# Side-chain changes in a nanobody modelled against MqsR

The nanobody covered a helical surface and adjoining loops of the mRNA interferase MqsR from Burkholderiaceae, where charged side chains lay among nonpolar ones. All structures and effects on binding described here were computed, and none was tested by experiment.

Target sequence: MEKRTPHCKLLRIKALIETGKVRLTTSAVVGARQLGFTEREALDVVMSLTDLDFHKSMTTYADHTIWQDVYRPFTVHGDVYLKLTVIDGVLIVSFKER

Starting nanobody: QVQLQESGGGLVQPGGSLRLSCSASGSISNFFTLGWYRQALGKQRELVANIFPLGTTKYIDSVKGRFTISRDNAKNMVYLQMNSLKPEDTAVYFCNARTVGTRRSESGYDYWGQGTQVTVSS

Folding the sequences together gives this model.
């Protein structure tokens, strides 16, 4: 399922990062490094997001109750595809080149 | 669009201290970097210090241990505490803020203050 509105507000996403309730996927670590970002810098990109960067929200294939918010910011290292998911109060970050 | 204005420059003796302030006309919370640059007479502008949203700071080697960048998002202020000043620190100091751009053709927008003079002389 897809929708044109964020499932989770950026304010909450940023608060989860600030309190350390965040995990980068293994593919996000690799993808960020390929673009020239450290893991911390990848989280700094998420911290700098605005609503203008929002693309869509979609459910996971495995669980239609879990929504993923997709952001597509243009960064100093190029276009980025971010997928942001909150599961049990923890933010899961997927980060790759678009 | 944000406007940046520096203050706190002046004349000090070697070993002295100054605190530079940068006032922003709007929110600084969403910039990818906030920073201080300096330009000595006849030289190119160089980075001095950056601060990132999660609090990571980066400094050039020549100022490490002497300078501290900080920010106050509630007041829209960026600071540079400069201790143990040396004659080679003499320069015009500029505040910088850089966004992460949303358009394909841009890496981000730089916003600059007009600069404040720091002179370290015996």
């Amino acid at each position: 399922m897809e929708k044109r509105t964020p499932h989770c507000k950026l304010l909450r996403i940023k608060a989860l990062i600030e309190t350390g309730k965040v995990r980068l996927t293994t593919s996000a670590v690799v993808g960020a490094r390929q673009l020239g970002f450290t893991e911390r810098e990848a989280l700094d990109v998420v911290m700098s997001l605005t609503d203008l960067d929002f693309h869509k929200s979609m459910t996971t294939y495995a669980d239609h109750t879990i929504w993923q918010d997709v952001y597509r910011p243009f960064t100093v290292h190029g276009d980025v595809y971010l997928k942001l998911t909150v599961i049990d109060g923890v933010l899961i970050v997927s980060f790759k080149e678009r | 669009q944000v406007q940046l204005q520096e203050s706190g420059g002046g004349l000090v003796q070697p070993g002295g201290s100054l605190r530079l302030s940068c006032s922003a006309s709007g929110s600084i919370s969403n910039f990818f970097t906030l920073g201080w640059y300096r330009q000595a007479l006849g030289k190119q502008r160089e980075l001095v210090a950056n601060i990132f949203p999660l609090g990571t700071t980066k400094y050039i080697d020549s100022v490490k241990g002497r300078f501290t960048i900080s920010r106050d998002n509630a007041k829209n202020m960026v600071y540079l505490q400069m201790n143990s000043l040396k004659p080679e620190d003499t320069a015009v100091y500029f505040c910088n803020a850089r966004t992460v751009g949303t358009r394909r053709s841009e890496s981000g927008y730089d916003y600059w203050g007009q600069g404040t003079q720091v002179t370290v002389s015996s």

Residues were numbered sequentially along each chain, not by an antibody scheme. Each variant was made from and compared with the reference, the best nanobody up to that point.

## Phe32→Ile

Phe32, in the first binding loop (CDR1), rested on target Asp44 and Val45. With isoleucine there, predicted binding was weaker. No reliable pose emerged, possibly because the smaller, branched side chain could not cover the helix as the ring had.

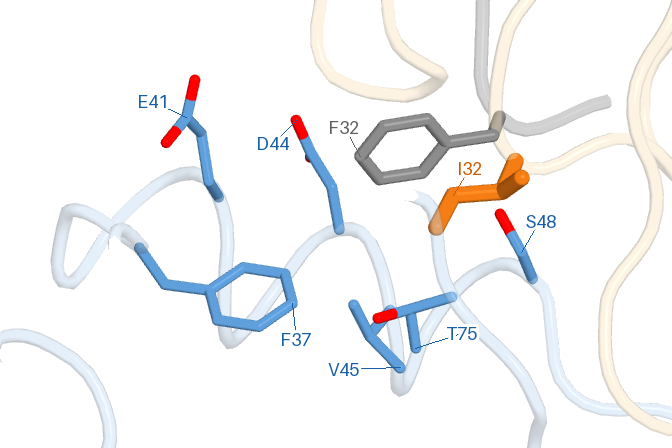
Phe32→Ile near target Asp44, Val45 and Ser48, with the old side chain gray, the new one orange and target residues blue. Here and below, any dashes link polar atoms that lie close in one sampled model; the text follows the consensus of the predictions, so the two can differ.

## Val100→Asp/Glu106→Met/Ser107→Leu

In CDR3, Val100 lay against target Thr75, while Glu106 and Ser107 grazed target Phe74. The modelled interaction got weaker, and the pose was uncertain. Burying a charge at position 100 may have been costly, although all three changes could have contributed.

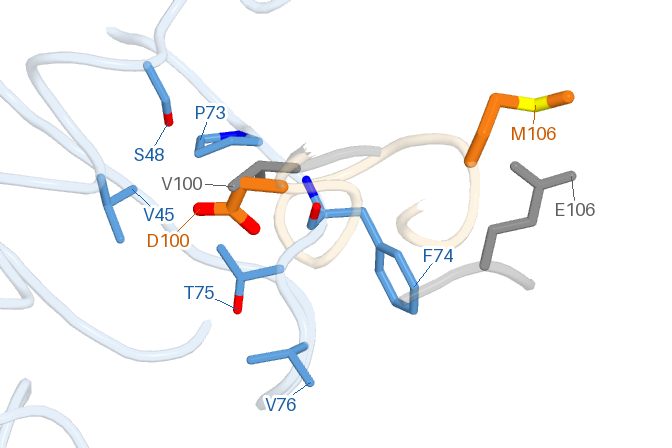
Val100→Asp/Glu106→Met, overlaid on the reference pose, near target Pro73, Phe74 and Thr75.

## Val100→Glu

This variant changed only the valine that touched target Thr75. It was predicted to bind worse and could not be placed reliably, suggesting that a carboxylate was a poor substitute for a nonpolar contact here.

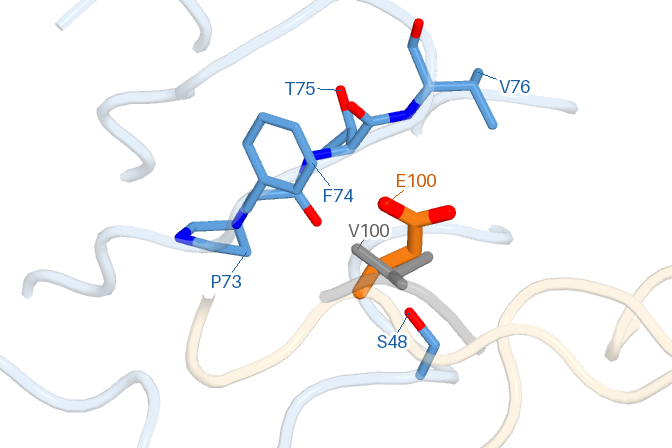
Val100→Glu beside target Ser48, Pro73 and Thr75.

## Arg103→Tyr

Arg103 in CDR3 made only glancing contact with target Phe74. Tyrosine gave weaker predicted binding and no dependable pose. The slight original contact did not explain the loss.

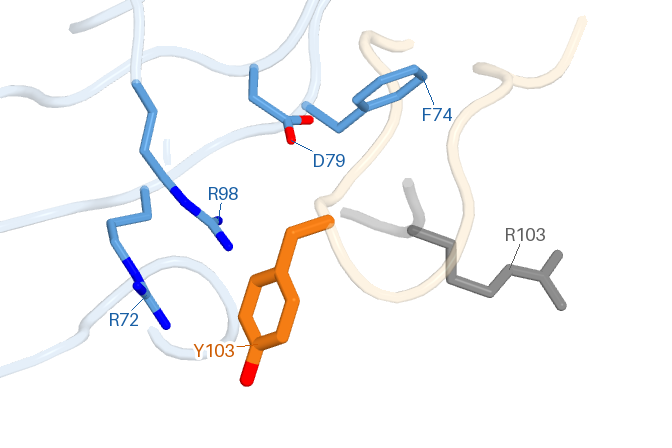
Arg103→Tyr, overlaid on the reference pose, near target Arg72, Phe74 and Asp79.

## Pro53→Ala/Leu54→Ile/Gly101→Lys

Pro53 and Leu54 in CDR2 both touched target Asp44 and Met47, and the leucine also reached target Ile17 and Leu43. Gly101 in CDR3 shared a backbone hydrogen bond with target Phe74. The variant was predicted to bind more weakly. Its placement was unresolved, and either loop may have been disturbed.

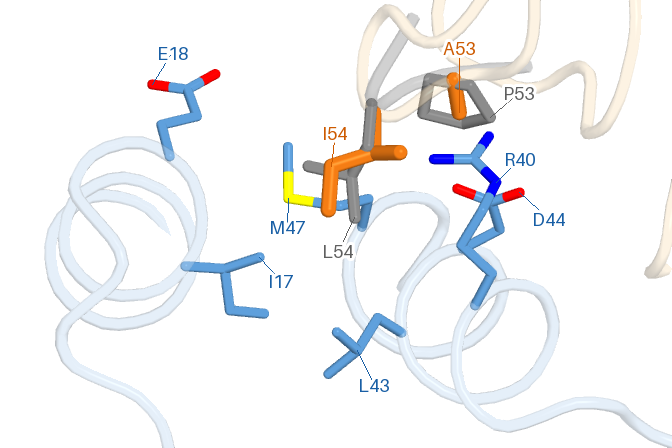
Pro53→Ala/Leu54→Ile among target Ile17, Leu43, Asp44 and Met47.

## Pro53→Leu

Leucine replaced the proline seated against target Asp44 and Met47. The modelled interaction weakened, leaving no trustworthy pose. Proline's compact ring restricts the backbone and may have held CDR2 in a shape suited to the helix.

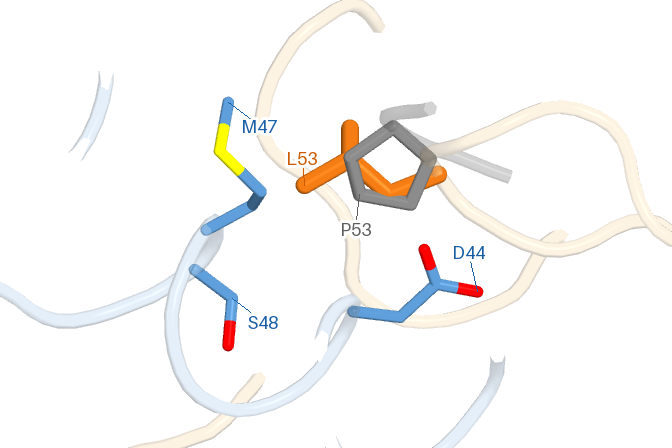
Pro53→Leu against target Asp44, Met47 and Ser48.

## Val100→Leu

Val100, in contact with target Thr75, was lengthened to leucine. The variant was predicted to bind more tightly and became the reference.

Leu100 packed against target Ser48. Elsewhere, nanobody Glu106 settled against target Phe74, and nanobody Arg103 came near the like charge of target Arg72. The extra nonpolar reach probably improved the loop's fit enough to outweigh any repulsion.

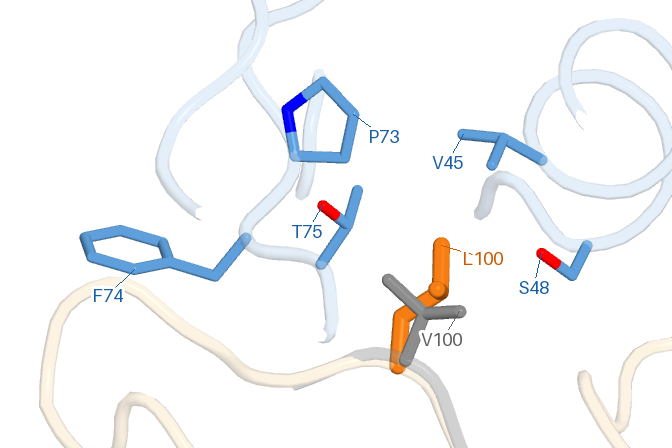
Val100→Leu among target Val45, Ser48, Pro73 and Thr75.

## Glu106→Arg

This change reversed the charge of Glu106, which lay against target Phe74. Predicted binding was stronger, and the arginine was carried forward. It retained the Phe74 contact and added a salt bridge to target Asp79. The gain plausibly came from offering that acid a positive partner in place of another negative charge.

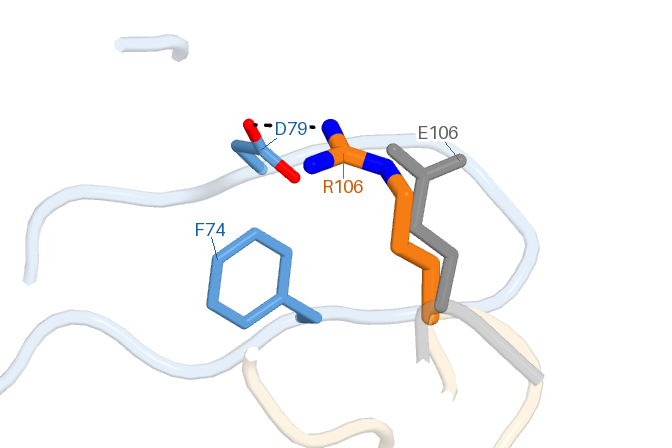
Glu106→Arg with target Phe74 and Asp79.

## Ser29→Asp/Phe52→Gly/Arg106→Tyr

Ser29 in CDR1 brushed target Met47, Phe52 in CDR2 rested on target Asp44, and Arg106 engaged target Phe74 and Asp79. The modelled interaction got much weaker, with no clear pose. Tyrosine could not supply the salt bridge and glycine had no side chain to pack, so several losses may have combined.

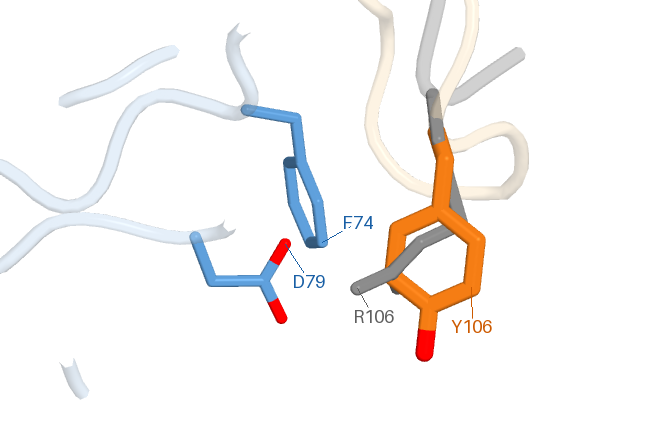
Arg106→Tyr, overlaid on the reference pose, beside target Phe74 and Asp79.

## Ser29→Lys/Phe52→Leu/Thr99→Ser

Ser29 lay at the edge of target Met47, Phe52 touched target Asp44, and Thr99 in CDR3 had no persistent partner. Predicted to bind better, this variant became the reference.

Lys29 and nanobody Leu52 kept their predecessors' contacts, and Ser99 remained unengaged. Target Arg40 gained packing from nanobody Leu54 but lost its hydrogen bond to nanobody Thr56. CDR2 may have settled differently, though no single change could be credited.

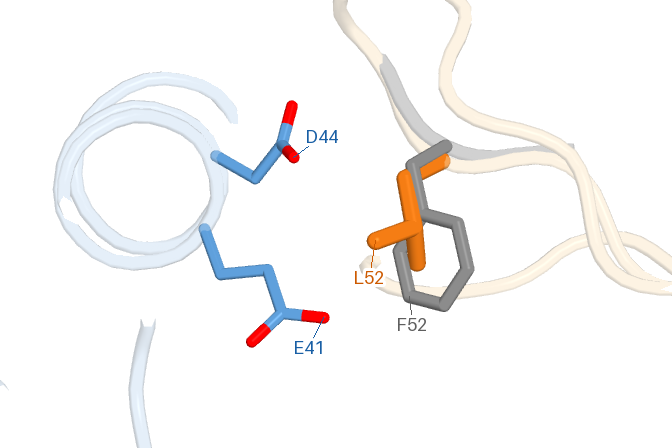
Phe52→Leu next to target Glu41 and Asp44.

## Leu52→Asp/Pro53→Leu/Arg106→Pro

Nanobody Leu52 and Pro53 both lay against target Asp44, while Arg106 paired with target Asp79. Predicted binding was far weaker, and the complex was poorly defined. Likely causes included an acid facing target Asp44, removal of the salt bridge, and Pro53→Leu, which had been unfavorable alone.

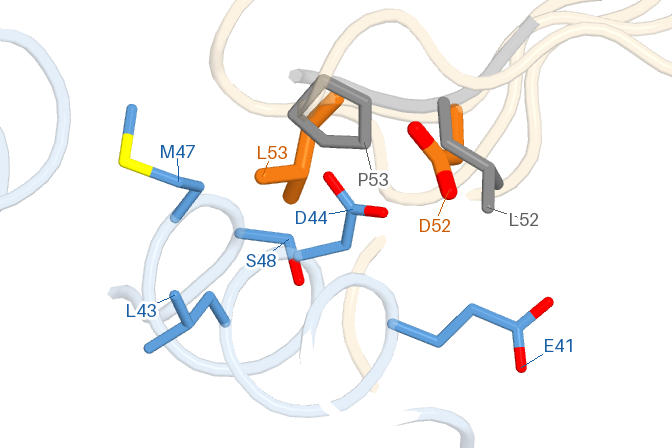
Leu52→Asp/Pro53→Leu, overlaid on the reference pose, near target Glu41, Asp44 and Met47.

## Leu54→Ser

Leu54 nestled among target Ile17, Arg40, Leu43, Asp44 and Met47, with backbone hydrogen bonds to Arg40 and Asp44. The serine variant was predicted to bind much more weakly and lacked a reliable pose. A small polar side chain probably left this largely nonpolar patch unfilled.

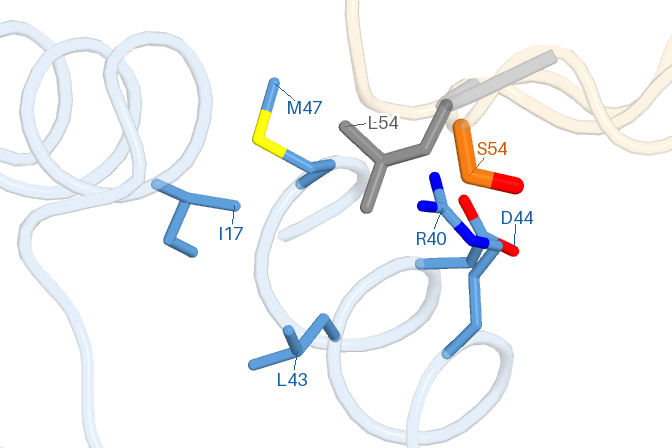
Leu54→Ser, overlaid on the reference pose, among target Ile17, Leu43 and Met47.

## Gly101→Leu

Leucine replaced Gly101, whose main chain was hydrogen-bonded to that of target Phe74. The modelled interaction became far weaker. New contacts could not be assigned, but a side chain may have prevented the close approach of the two backbones.

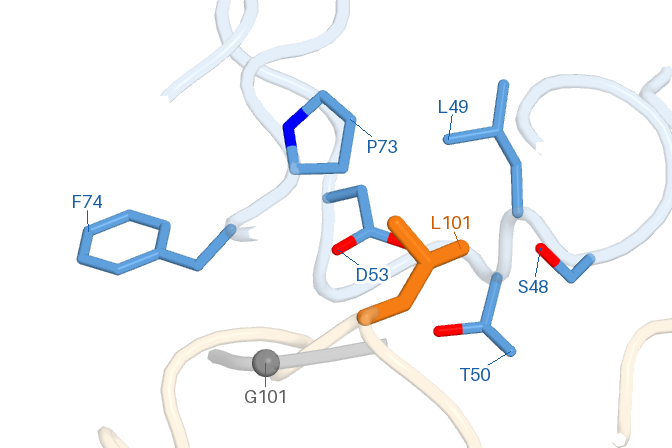
Gly101→Leu, overlaid on the reference pose, near target Leu49, Pro73 and Phe74.

## Asn30→Phe/Pro53→Tyr/Thr102→Ile

Asn30 in CDR1 hydrogen-bonded to target Lys14 and touched target Thr50. Pro53 met target Asp44 and Met47, and Thr102 in CDR3 skimmed target Leu52 and Phe74. The variant was predicted to bind much worse, in no definite orientation. Losing the hydrogen bond or crowding position 53 could have been responsible.

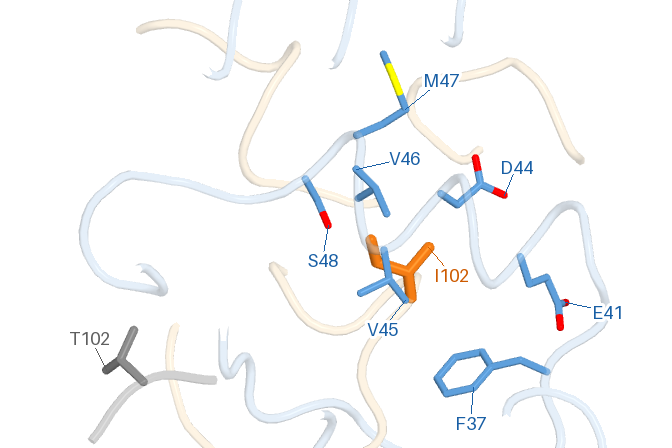
Thr102→Ile, overlaid on the reference pose, with target Asp44, Val45 and Ser48.

## Thr56→Gly/Ser105→Asn/Tyr109→Asp

Thr56 in CDR2 only lightly touched target Arg40 and Asp44, and Ser105 and Tyr109 in CDR3 made no lasting contact. The modelled interaction got stronger, and all three changes entered the reference. None of the new residues consistently touched the target, so the contacts did not explain the gain.

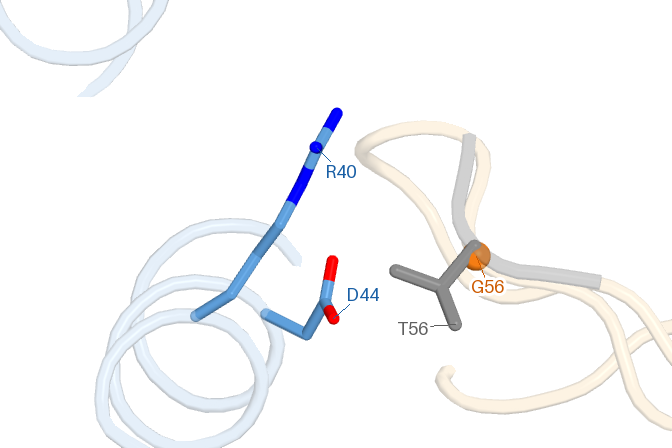
Thr56→Gly near target Arg40 and Asp44.

## Gly101→Tyr/Thr102→Met/Arg103→Tyr

Along CDR3, Gly101 bonded to the backbone of target Phe74, Thr102 leaned on target Leu52, and Arg103 grazed target Phe74. Predicted binding was much weaker, and the pose was doubtful. The result fitted a need for glycine at position 101 without isolating it.

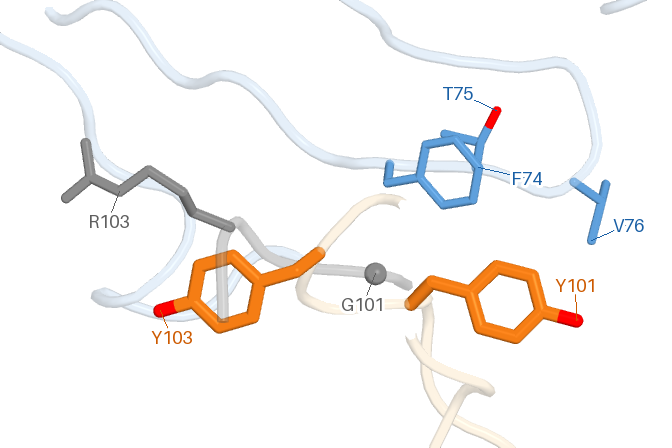
Gly101→Tyr/Arg103→Tyr beside target Phe74, Thr75 and Val76.

## Leu100→Phe

In this reference, Leu100 sat among target Val45, Ser48, Pro73 and Thr75. With phenylalanine, the nanobody was predicted to bind far more weakly and could not be positioned with confidence. The rigid ring was probably too bulky for the space that leucine filled.

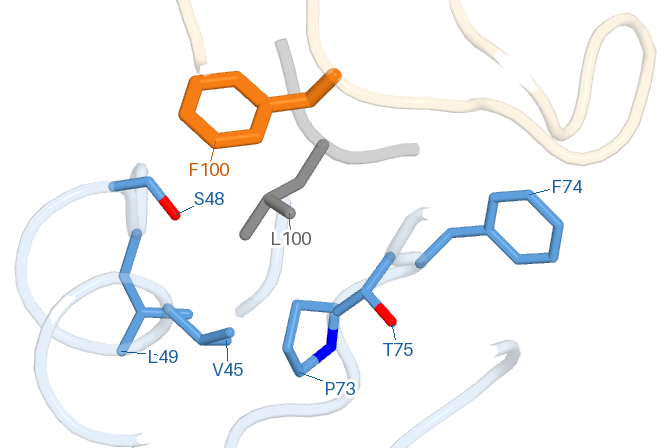
Leu100→Phe among target Val45, Ser48, Pro73 and Thr75.

## Leu52→Phe/Leu100→Phe/Arg106→Glu

Nanobody Leu52 touched target Asp44, Leu100 lay between the target's helix and loop, and Arg106 bridged to target Asp79. The modelled interaction was much weaker, with no settled pose. Leu100→Phe alone had caused a large loss, and returning an acid to position 106 may have contributed.

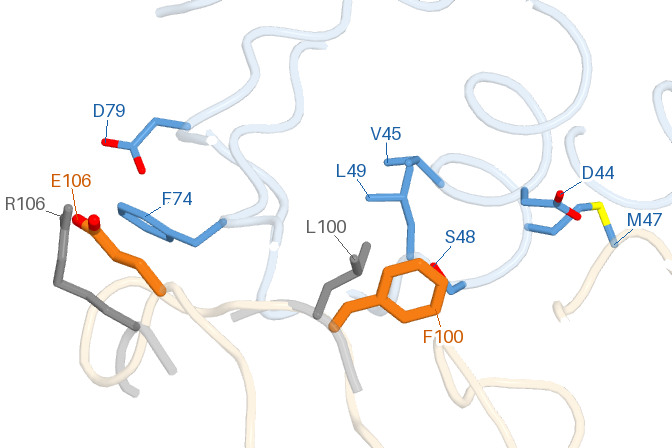
Leu100→Phe/Arg106→Glu, overlaid on the reference pose, near target Val45, Ser48, Phe74 and Asp79.

## Leu52→Ile/Leu100→Ile/Gly101→His

Isoleucine replaced nanobody Leu52, on target Asp44, and Leu100, beside target Val45 and Pro73. Histidine replaced the glycine bonded to target Phe74. The variant was predicted to bind far worse, and its contacts were unresolved. Bulk at position 101 was again a plausible cause, though the altered branching of the other two side chains may also have mattered.

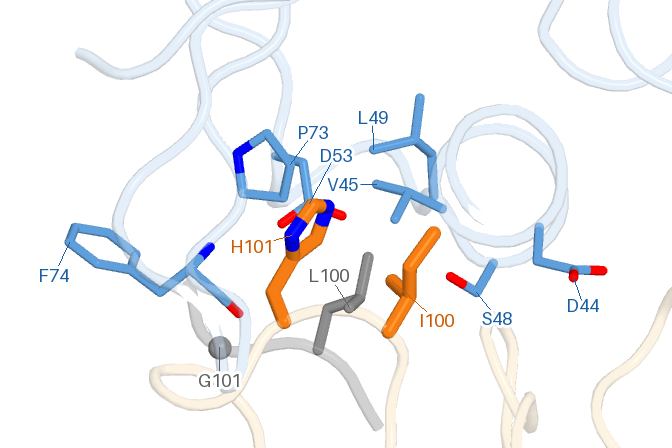
Leu100→Ile/Gly101→His near target Val45, Ser48, Pro73 and Phe74.

## The resulting nanobody

The best design carried Ser29→Lys/Phe52→Leu/Thr56→Gly/Thr99→Ser/Val100→Leu/Ser105→Asn/Glu106→Arg/Tyr109→Asp. It was predicted to bind far better than the starting nanobody, and its interface was modelled with moderate confidence.

Final sequence: QVQLQESGGGLVQPGGSLRLSCSASGSIKNFFTLGWYRQALGKQRELVANILPLGGTKYIDSVKGRFTISRDNAKNMVYLQMNSLKPEDTAVYFCNARSLGTRRNRSGDDYWGQGTQVTVSS

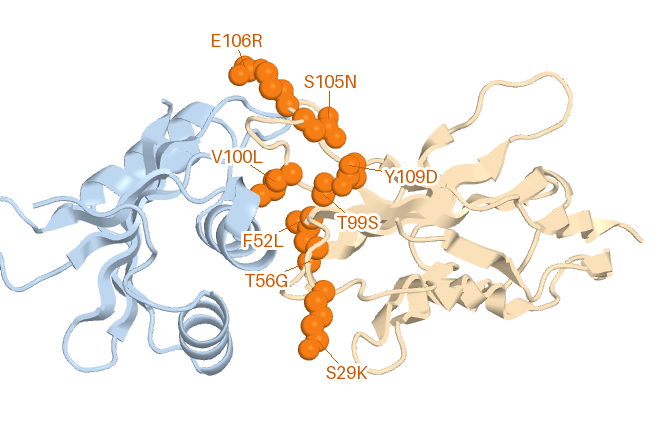
The whole complex, with MqsR pale blue, the nanobody pale orange and side chains that differ from the start as orange spheres.

## What the predictions favored against MqsR

On the helical surface, the predictions favored nonpolar side chains of particular shapes. Nanobody Phe32 covered target Asp44, Val45 and Ser48, Pro53 fitted against target Asp44 and Met47, and Leu54 filled the patch around target Ile17, Leu43 and Met47. A single substitution at each weakened predicted binding. Nanobody Leu52 added packing on target Asp44, and Asn30 offered target Lys14 a hydrogen bond, although neither position was changed alone.

Toward the target's loops, the models favored a medium-sized aliphatic residue, leucine, at nanobody position 100, glycine at 101 for backbone pairing with target Phe74, and a positive arginine at 106 opposite target Asp79. Nanobody Thr102 added contact with target Leu52. Only Leu100 and Arg106 were shown individually to improve predicted binding; the other retained changes came in groups.

The predictions argued against an acid or an aromatic ring at nanobody position 100, a bulky residue at 101, a small polar residue at 54, isoleucine at 32, tyrosine at 103 and replacement of Pro53. Every variant that removed Arg106 also fared much worse, though always alongside other changes. Overall, a close fit and a complementary charge appeared to matter more than added nonpolar bulk.